# A nanobody against Venturia Gb, one side chain at a time

The target was Gb, from Venturia, and the sequence used may be one domain of it.

Target sequence: MSIQEKYDDAYKNAKNLKGGDQQDQLDFYGWAKVASGADFAEAKRPGGFDFQGKYKYGAWEKVVMAGLSKERAQEEYVKRFEELKNKHGLKA

Starting nanobody, numbered sequentially along the chain: QVQLVESGGGLVQAGGSLRLSCAASGSISSKATRGWYRQAPGKQRELVAAIASSGKIEYADSVKGRFTLSRDNAKNTVYLQMNSLKPEDTAVYYCNVVYYLTYWGQGTQVTVSS

Here is the predicted structure of the unmutated complex.
């Protein structure tokens, strides 16, 4: 399978993971923004008390600042998905 | 899952004080923000105070100098000390935990009589 095919599968099935924590979800969010080709230059800055938005913005920014390409972000997403799948399993 | 339990609400005379507690159970990220919000009848829920993982605290302008937010990490609890209470502070007070997801408590009523 291509990396794009592996990524599409992982993205579709991430909601079915039996485990993982909110840091995993936030990491998935950041990688998915870059993996989907979203343009960080067009990202909305969260408002002063939008704490959830600040965490999401920061997670996306972290992947961009690390210089990950679309393909590299897909690889990181799939790697974490497989790790969590192996550790916790998927729902039937 | 995260469960939040508020306590310490009640009826108090204007100028009085109350201390609210928000105990959290379950898995909470050490990076999460803990906050207090309030909702008065007919109004939208508004931020009262929040503490980031760094320890930085934000207060709504309307409560600065009167309310103090503190955190006890060992008990997984945040406190809101409310001094010099005014009738306009009357509301249901909710605590929350925010990271990727937001969890809310059930709320505790605070009523400040004139």
């Amino acid at each position: 399978m291509s990396i794009q095919e592996k990524y599409d599968d992982a993205y579709k099935n991430a909601k079915n993971l039996k485990g993982g924590d909110q840091q995993d979800q936030l990491d998935f969010y950041g990688w998915a923004k870059v993996a989907s080709g979203a343009d960080f230059a067009e990202a909305k800055r969260p408002g002063g008390f939008d704490f959830q938005g600040k965490y999401k913005y920061g997670a996306w920014e972290k992947v961009v600042m690390a210089g990950l390409s679309k393909e590299r972000a897909q690889e990181e997403y799939v790697k974490r998905f497989e790790e969590l799948k192996n550790k916790h399993g998927l729902k039937a | 899952q995260v469960q939040l339990v508020e306590s310490g609400g009640g009826l108090v005379q204007a100028g009085g004080s109350l201390r609210l507690s928000c105990a959290a159970s379950g898995s909470i990220s050490s990076k999460a923000t803990r906050g207090w919000y309030r909702q008065a009848p007919g109004k939208q829920r508004e931020l009262v105070a929040a503490i980031a993982s760094s320890g930085k605290i934000e207060y709504a302008d309307s409560v600065k100098g009167r309310f103090t937010l503190s955190r006890d990490n060992a008990k997984n609890t945040v406190y809101l000390q409310m001094n010099s209470l005014k009738p306009e502070d009357t509301a249901v007070y909710y605590c929350n935990v925010v990271y990727y997801l937001t969890y809310w408590g059930q709320g505790t009523q605070v009523t400040v009589s004139s």

Nothing was tested at the bench, so all structures and effects on binding here are a model's predictions.

## CDR3 and the helical surface

The first step put histidine in place of Tyr100, in the nanobody's CDR3 loop, and it scored below the parent sequence, the best design so far. The tyrosine had packed against the target's Gln25, Leu26, Tyr29 and Lys56, with backbone hydrogen bonds to Gln22 and Gln52. With histidine, the nanobody docked differently, and the new residue lay against the target's Asp39, Ala41 and Glu42, hydrogen bonding to Asp39. The smaller, more polar ring may have filled the original site too poorly to hold the loop there.

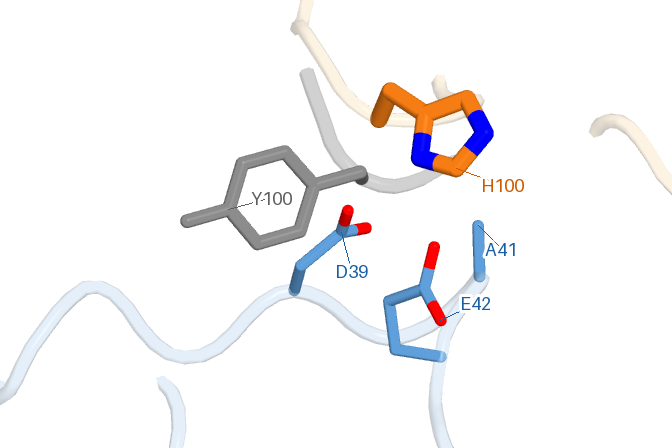
Histidine in place of Tyr100 near the target's Asp39, Ala41 and Glu42, with the old binder laid onto the new pose, the old side chain in gray, the new one in orange and target residues in blue. The close-ups each come from a single predicted structure, whose polar contacts are dashed; the discussion ignores those that don't recur across predictions.

Isoleucine in place of Tyr100 scored far below the parent sequence. No binding arrangement could be predicted with confidence. Isoleucine is hydrophobic, but it is short and branched where tyrosine is long and flat, which suggested that the surface around the target's Leu26 and Tyr29 needed more than an oily side chain.

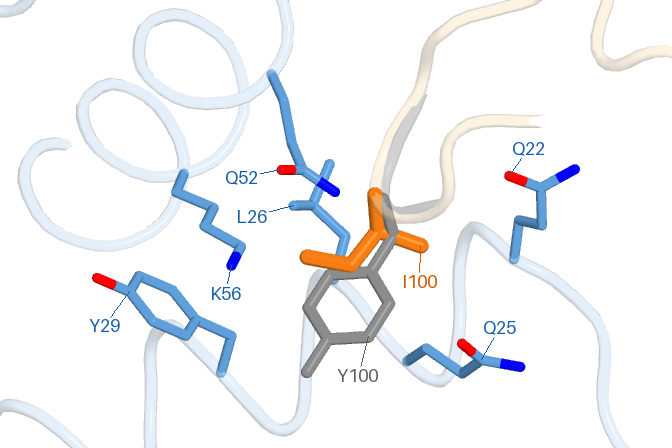
Isoleucine in place of Tyr100, with the target's Gln22, Gln25, Leu26, Tyr29, Gln52 and Lys56.

One position back, threonine in place of Tyr99 also scored far lower. This tyrosine had rested against the target's Gln22, Gln23, Leu26 and Tyr55 and formed a hydrogen bond to Gln23. The variant had no reliable placement on the target. Threonine retains a hydroxyl, but holds it close to the backbone, and probably could supply neither the reach nor the packing surface of the ring.

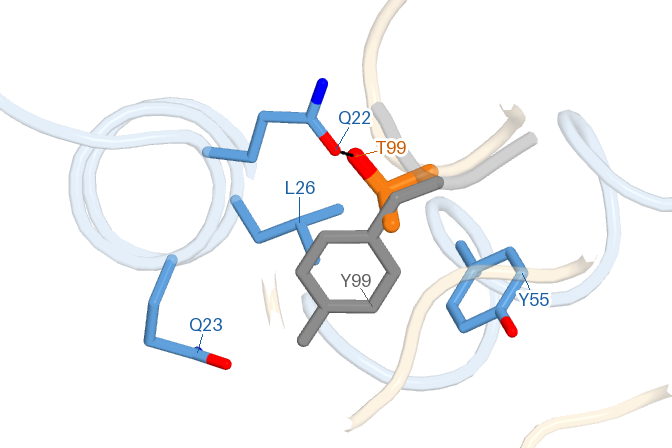
Threonine in place of Tyr99, with the target's Gln22, Gln23, Leu26 and Tyr55.

With threonine in place of Val98, the design scored about level with the parent sequence, which was retained. Both residues packed against the target's Phe51 and Gln52. Nearby, the nanobody's Tyr100 gained contact with the target's Gln22 and lost it with Tyr29. Threonine is nearly the same shape as valine, with a hydroxyl replacing a methyl group, so this position appeared to tolerate some polarity when the size was preserved.

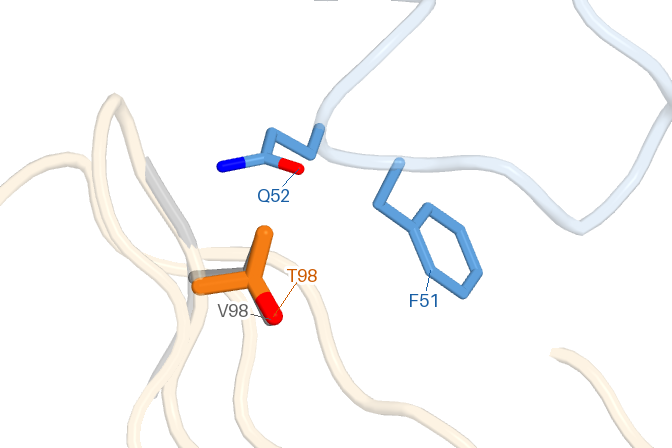
Threonine in place of Val98, with the target's Phe51 and Gln52.

## CDR1 and the target's Tyr55

The next step, arginine in place of Lys31 in CDR1, scored much the same as the parent sequence and was not adopted. The lysine's backbone hydrogen bond to the target's Tyr55 survived, and arginine added nothing new. Both side chains are long, flexible and positively charged, which plausibly made them interchangeable here.

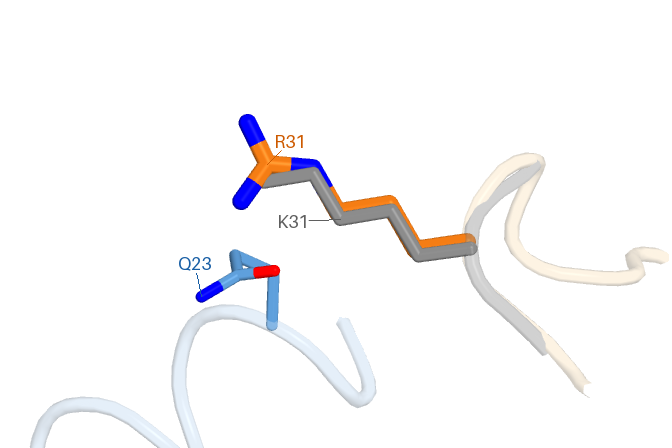
Arginine in place of Lys31, with the target's Gln23.

## The middle of CDR3

Proline in place of Leu101 scored far below the parent sequence. The leucine had packed against the target's Gln22 and made a backbone hydrogen bond to it, whereas the proline variant could not be docked convincingly. Proline has no amide hydrogen to donate and restricts the angles the chain can adopt. Either property could have disturbed a stretch of loop that met the target through backbone hydrogen bonds.

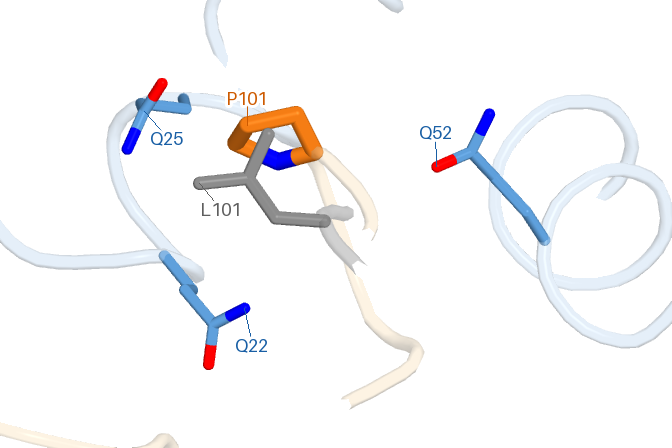
Proline in place of Leu101, with the target's Gln22, Gln25 and Gln52.

Tryptophan in place of Tyr100 scored above the parent sequence and was carried forward. It preserved the backbone hydrogen bonds to the target's Gln22 and Gln52, kept the packing against Gln25, Leu26, Tyr29 and Lys56, and also packed against Gln22. The larger indole ring probably covered this surface more completely. Glutamine and lysine have polar tips, but their carbon stems can lie against an aromatic face, so even a fairly polar patch can suit tryptophan.

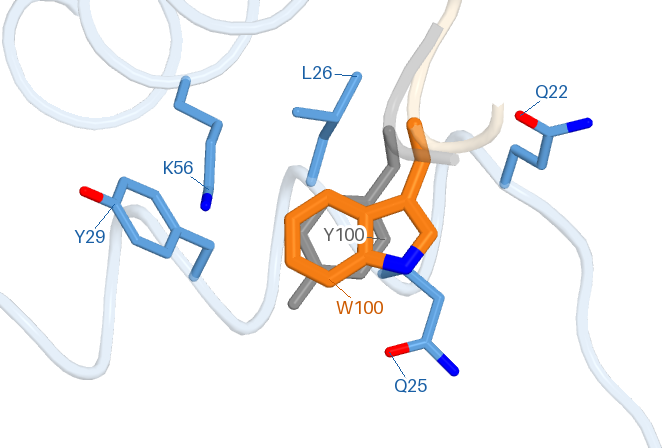
Tryptophan in place of Tyr100, with the target's Gln22, Gln25, Leu26, Tyr29 and Lys56.

On this new background, arginine in place of Tyr99 scored far lower. The tyrosine's packing and its hydrogen bond to the target's Gln23 gave way to an uncertain docking. Arginine has length and hydrogen bond donors to spare, but a flexible, charged chain was likely a poor substitute for a rigid ring beside the target's Leu26 and Tyr55.

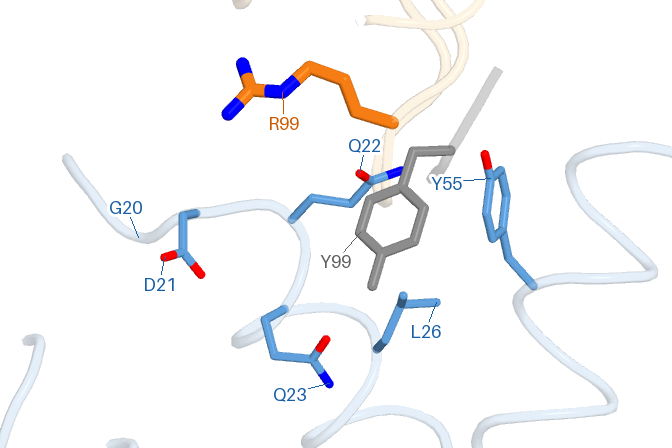
Arginine in place of Tyr99, with the target's Gly20, Asp21, Gln22, Gln23, Leu26 and Tyr55.

A design with arginine in place of Trp100 likewise scored far below the parent sequence. The model no longer settled on a trustworthy complex. Removing the indole took away a broad packing surface, and a positive charge may have been unwelcome at a site bordered by the target's Lys56. Bulk alone did not seem to be enough.

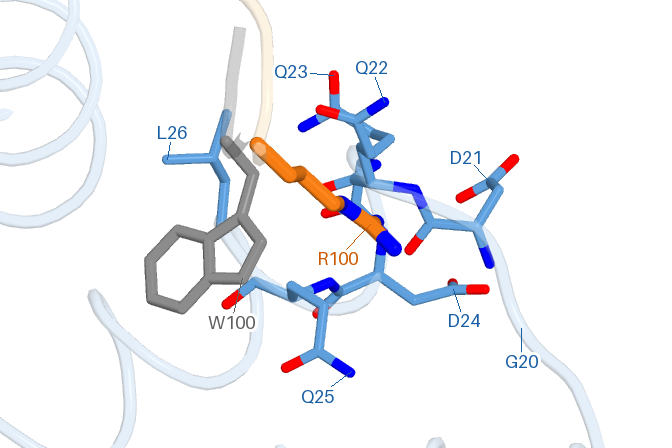
Arginine in place of Trp100, with the variant laid onto the earlier design's pose and the target's Gly20 through Leu26 drawn.

Leucine in place of Val98 scored far below the parent sequence too. Valine had sat against the target's Phe51 and Gln52, but with leucine the nanobody's position became uncertain. Leucine is only one carbon larger, yet it branches farther from the backbone. Together with the tolerated threonine, this pointed to a tight space in which shape mattered more than hydrophobicity.

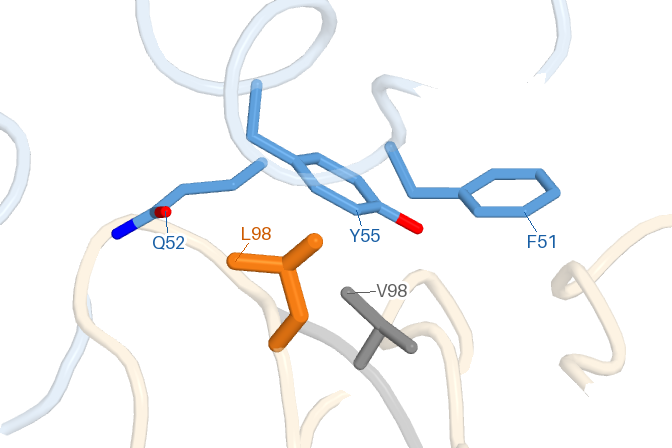
Leucine in place of Val98, with the target's Phe51, Gln52 and Tyr55.

Threonine in place of Leu101 scored roughly even with the parent sequence, so leucine stayed. The packing against the target's Gln22 disappeared, while the backbone hydrogen bond to that residue remained. Set beside the proline result, this suggested that position 101 contributed mainly through its backbone.

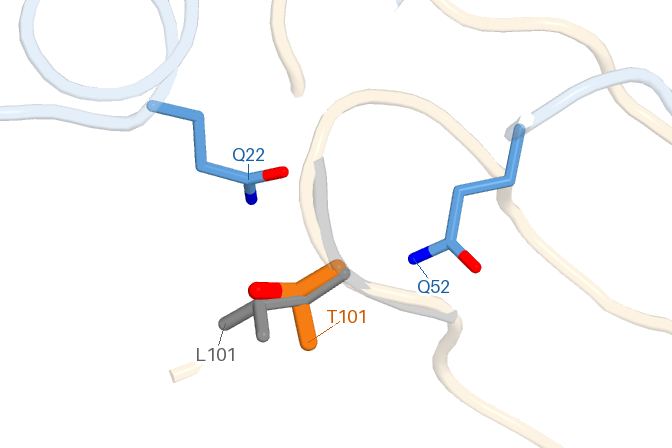
Threonine in place of Leu101, with the target's Gln22 and Gln52.

## Around the target's Gln52 and Leu26

With isoleucine in place of Thr102 in CDR3, the design scored above the parent sequence and replaced it. Threonine had only grazed the target's Gln52, whereas isoleucine packed against it. Both residues branch at the first side-chain carbon, so the mutation may have preserved the loop's shape while extending enough nonpolar surface to close a small gap.

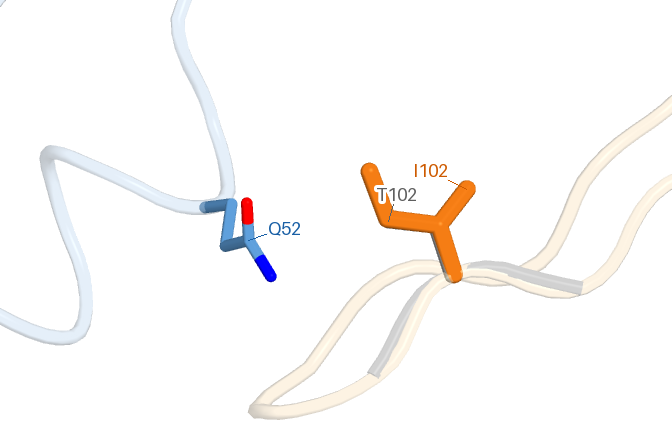
Isoleucine in place of Thr102, with the target's Gln52.

Tyrosine in place of Trp100, restoring the original residue, scored far below the parent sequence. The pose shifted, the backbone hydrogen bonds to the target's Gln22 and Gln52 were lost, and the tyrosine made only glancing contact with Gln22 and Leu26. Yet tyrosine had been well seated in the starting nanobody, which differed from this variant only at position 102. The contacts did not explain that difference, but the benefit of Ile102 may have depended on having Trp100.

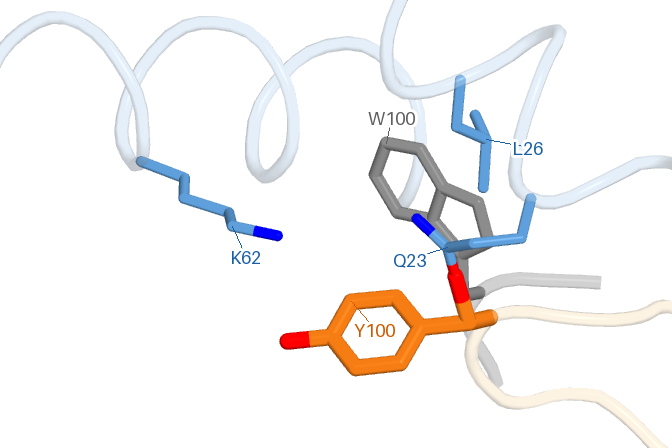
Tyrosine in place of Trp100, with the old binder laid onto the new pose and the target's Gln23, Leu26 and Lys62 drawn.

## Around the target's Gln23

Back in CDR1, leucine in place of Lys31 scored far lower than the parent sequence. By this stage the lysine was forming a hydrogen bond to the target's Gln23, in addition to its backbone bond to Tyr55. The leucine variant yielded no dependable complex. Leucine's side chain cannot hydrogen bond, and since arginine had been tolerated earlier, the position probably called for a long side chain with a polar, positively charged end.

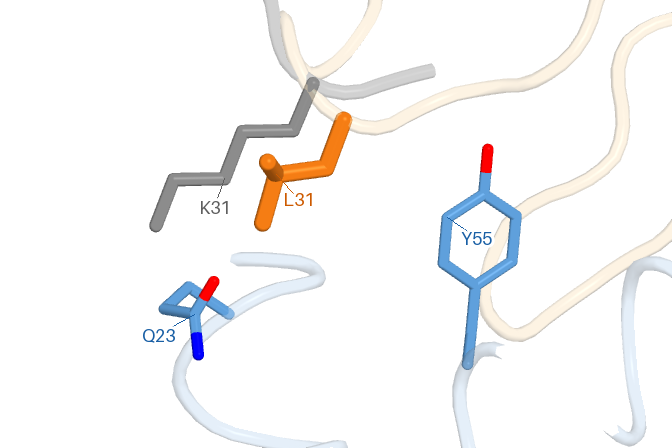
Leucine in place of Lys31, with the target's Gln23 and Tyr55.

Alanine in place of Tyr99 scored far below the parent sequence. Trimming the side chain to a methyl group removed the ring that had lain against the target's Gln22, Gln23, Leu26 and Tyr55, and the prediction lost confidence in where the nanobody sat. Alanine is unlikely to clash with anything, so the result suggested that the tyrosine had been actively supporting the interface.

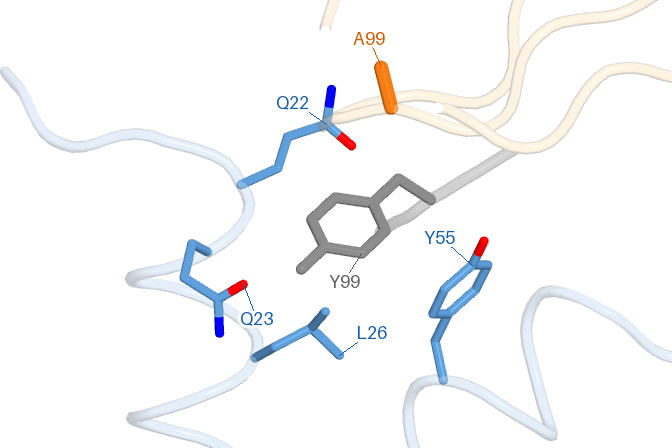
Alanine in place of Tyr99, with the variant laid onto the earlier design's pose and the target's Gln22, Gln23, Leu26 and Tyr55 drawn.

The design with isoleucine in place of Tyr99 also scored far lower. Isoleucine still packed against the target's Gln22, Leu26 and Tyr55, but lost both the packing and the hydrogen bond with Gln23. Hydrophobic contact alone seemed insufficient. Of the residues tried here, only tyrosine combined a flat ring with a polar tip, although these mutations could not separate the value of the two features.

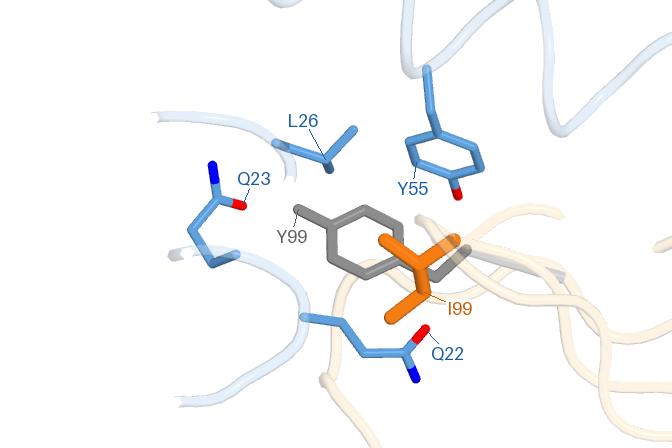
Isoleucine in place of Tyr99, with the target's Gln22, Gln23, Leu26 and Tyr55.

## The base of CDR3

Asparagine in place of Tyr103 scored above the parent sequence and was kept. Old and new residues alike only brushed the target's Gln22, so direct contact did not account for the gain. Elsewhere, the nanobody's Val98 began to pack against the target's Tyr55. A smaller residue at the edge may have let the loop settle a little differently.

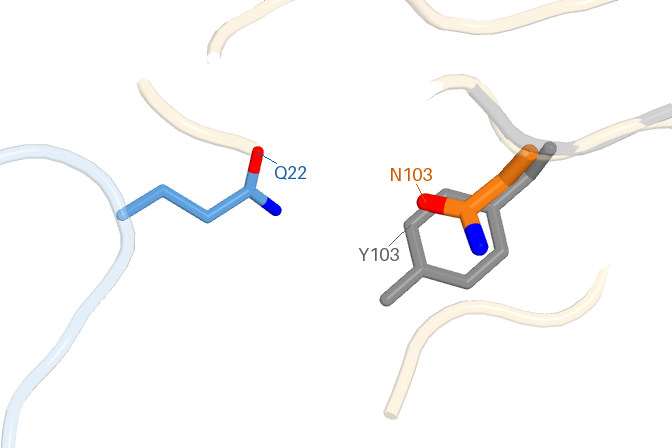
Asparagine in place of Tyr103, with the target's Gln22.

## The whole interface

The best design carried tryptophan in place of Tyr100, isoleucine in place of Thr102 and asparagine in place of Tyr103. It scored far above the starting nanobody, and its interface was predicted with confidence.

Final sequence: QVQLVESGGGLVQAGGSLRLSCAASGSISSKATRGWYRQAPGKQRELVAAIASSGKIEYADSVKGRFTLSRDNAKNTVYLQMNSLKPEDTAVYYCNVVYWLINWGQGTQVTVSS

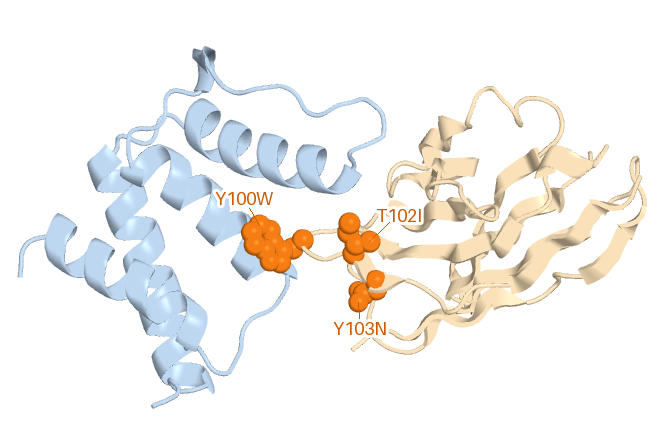
The whole final complex, with the target in pale blue, the nanobody in pale orange and the side chains that differ from the start as orange spheres.

The predictions favored a binder whose CDR3 laid two aromatic residues across the target's helices. Position 99 called for tyrosine, packing around the target's Leu26 and Tyr55 and hydrogen bonding to Gln23. Position 100 did best with tryptophan, spanning the target's Gln22, Gln25, Leu26, Tyr29 and Lys56.

Around that pair, the model preferred a small branched residue, valine or threonine, at 98, and accepted leucine or threonine at 101, where the backbone bond to the target's Gln22 was preserved. It favored isoleucine at 102, in the company of Trp100, and asparagine over tyrosine at 103. In CDR1, lysine or arginine suited position 31. The nanobody's Thr33, Ala50 and framework Leu47 all packed against the target's Phe51, with Thr33 also hydrogen bonding to Tyr55 and Leu47 reaching Phe49, but these positions were never varied.

The changes to avoid, according to the predictions, were smaller or charged replacements for either aromatic residue, the longer leucine at 98, proline at 101 and nonpolar leucine at 31.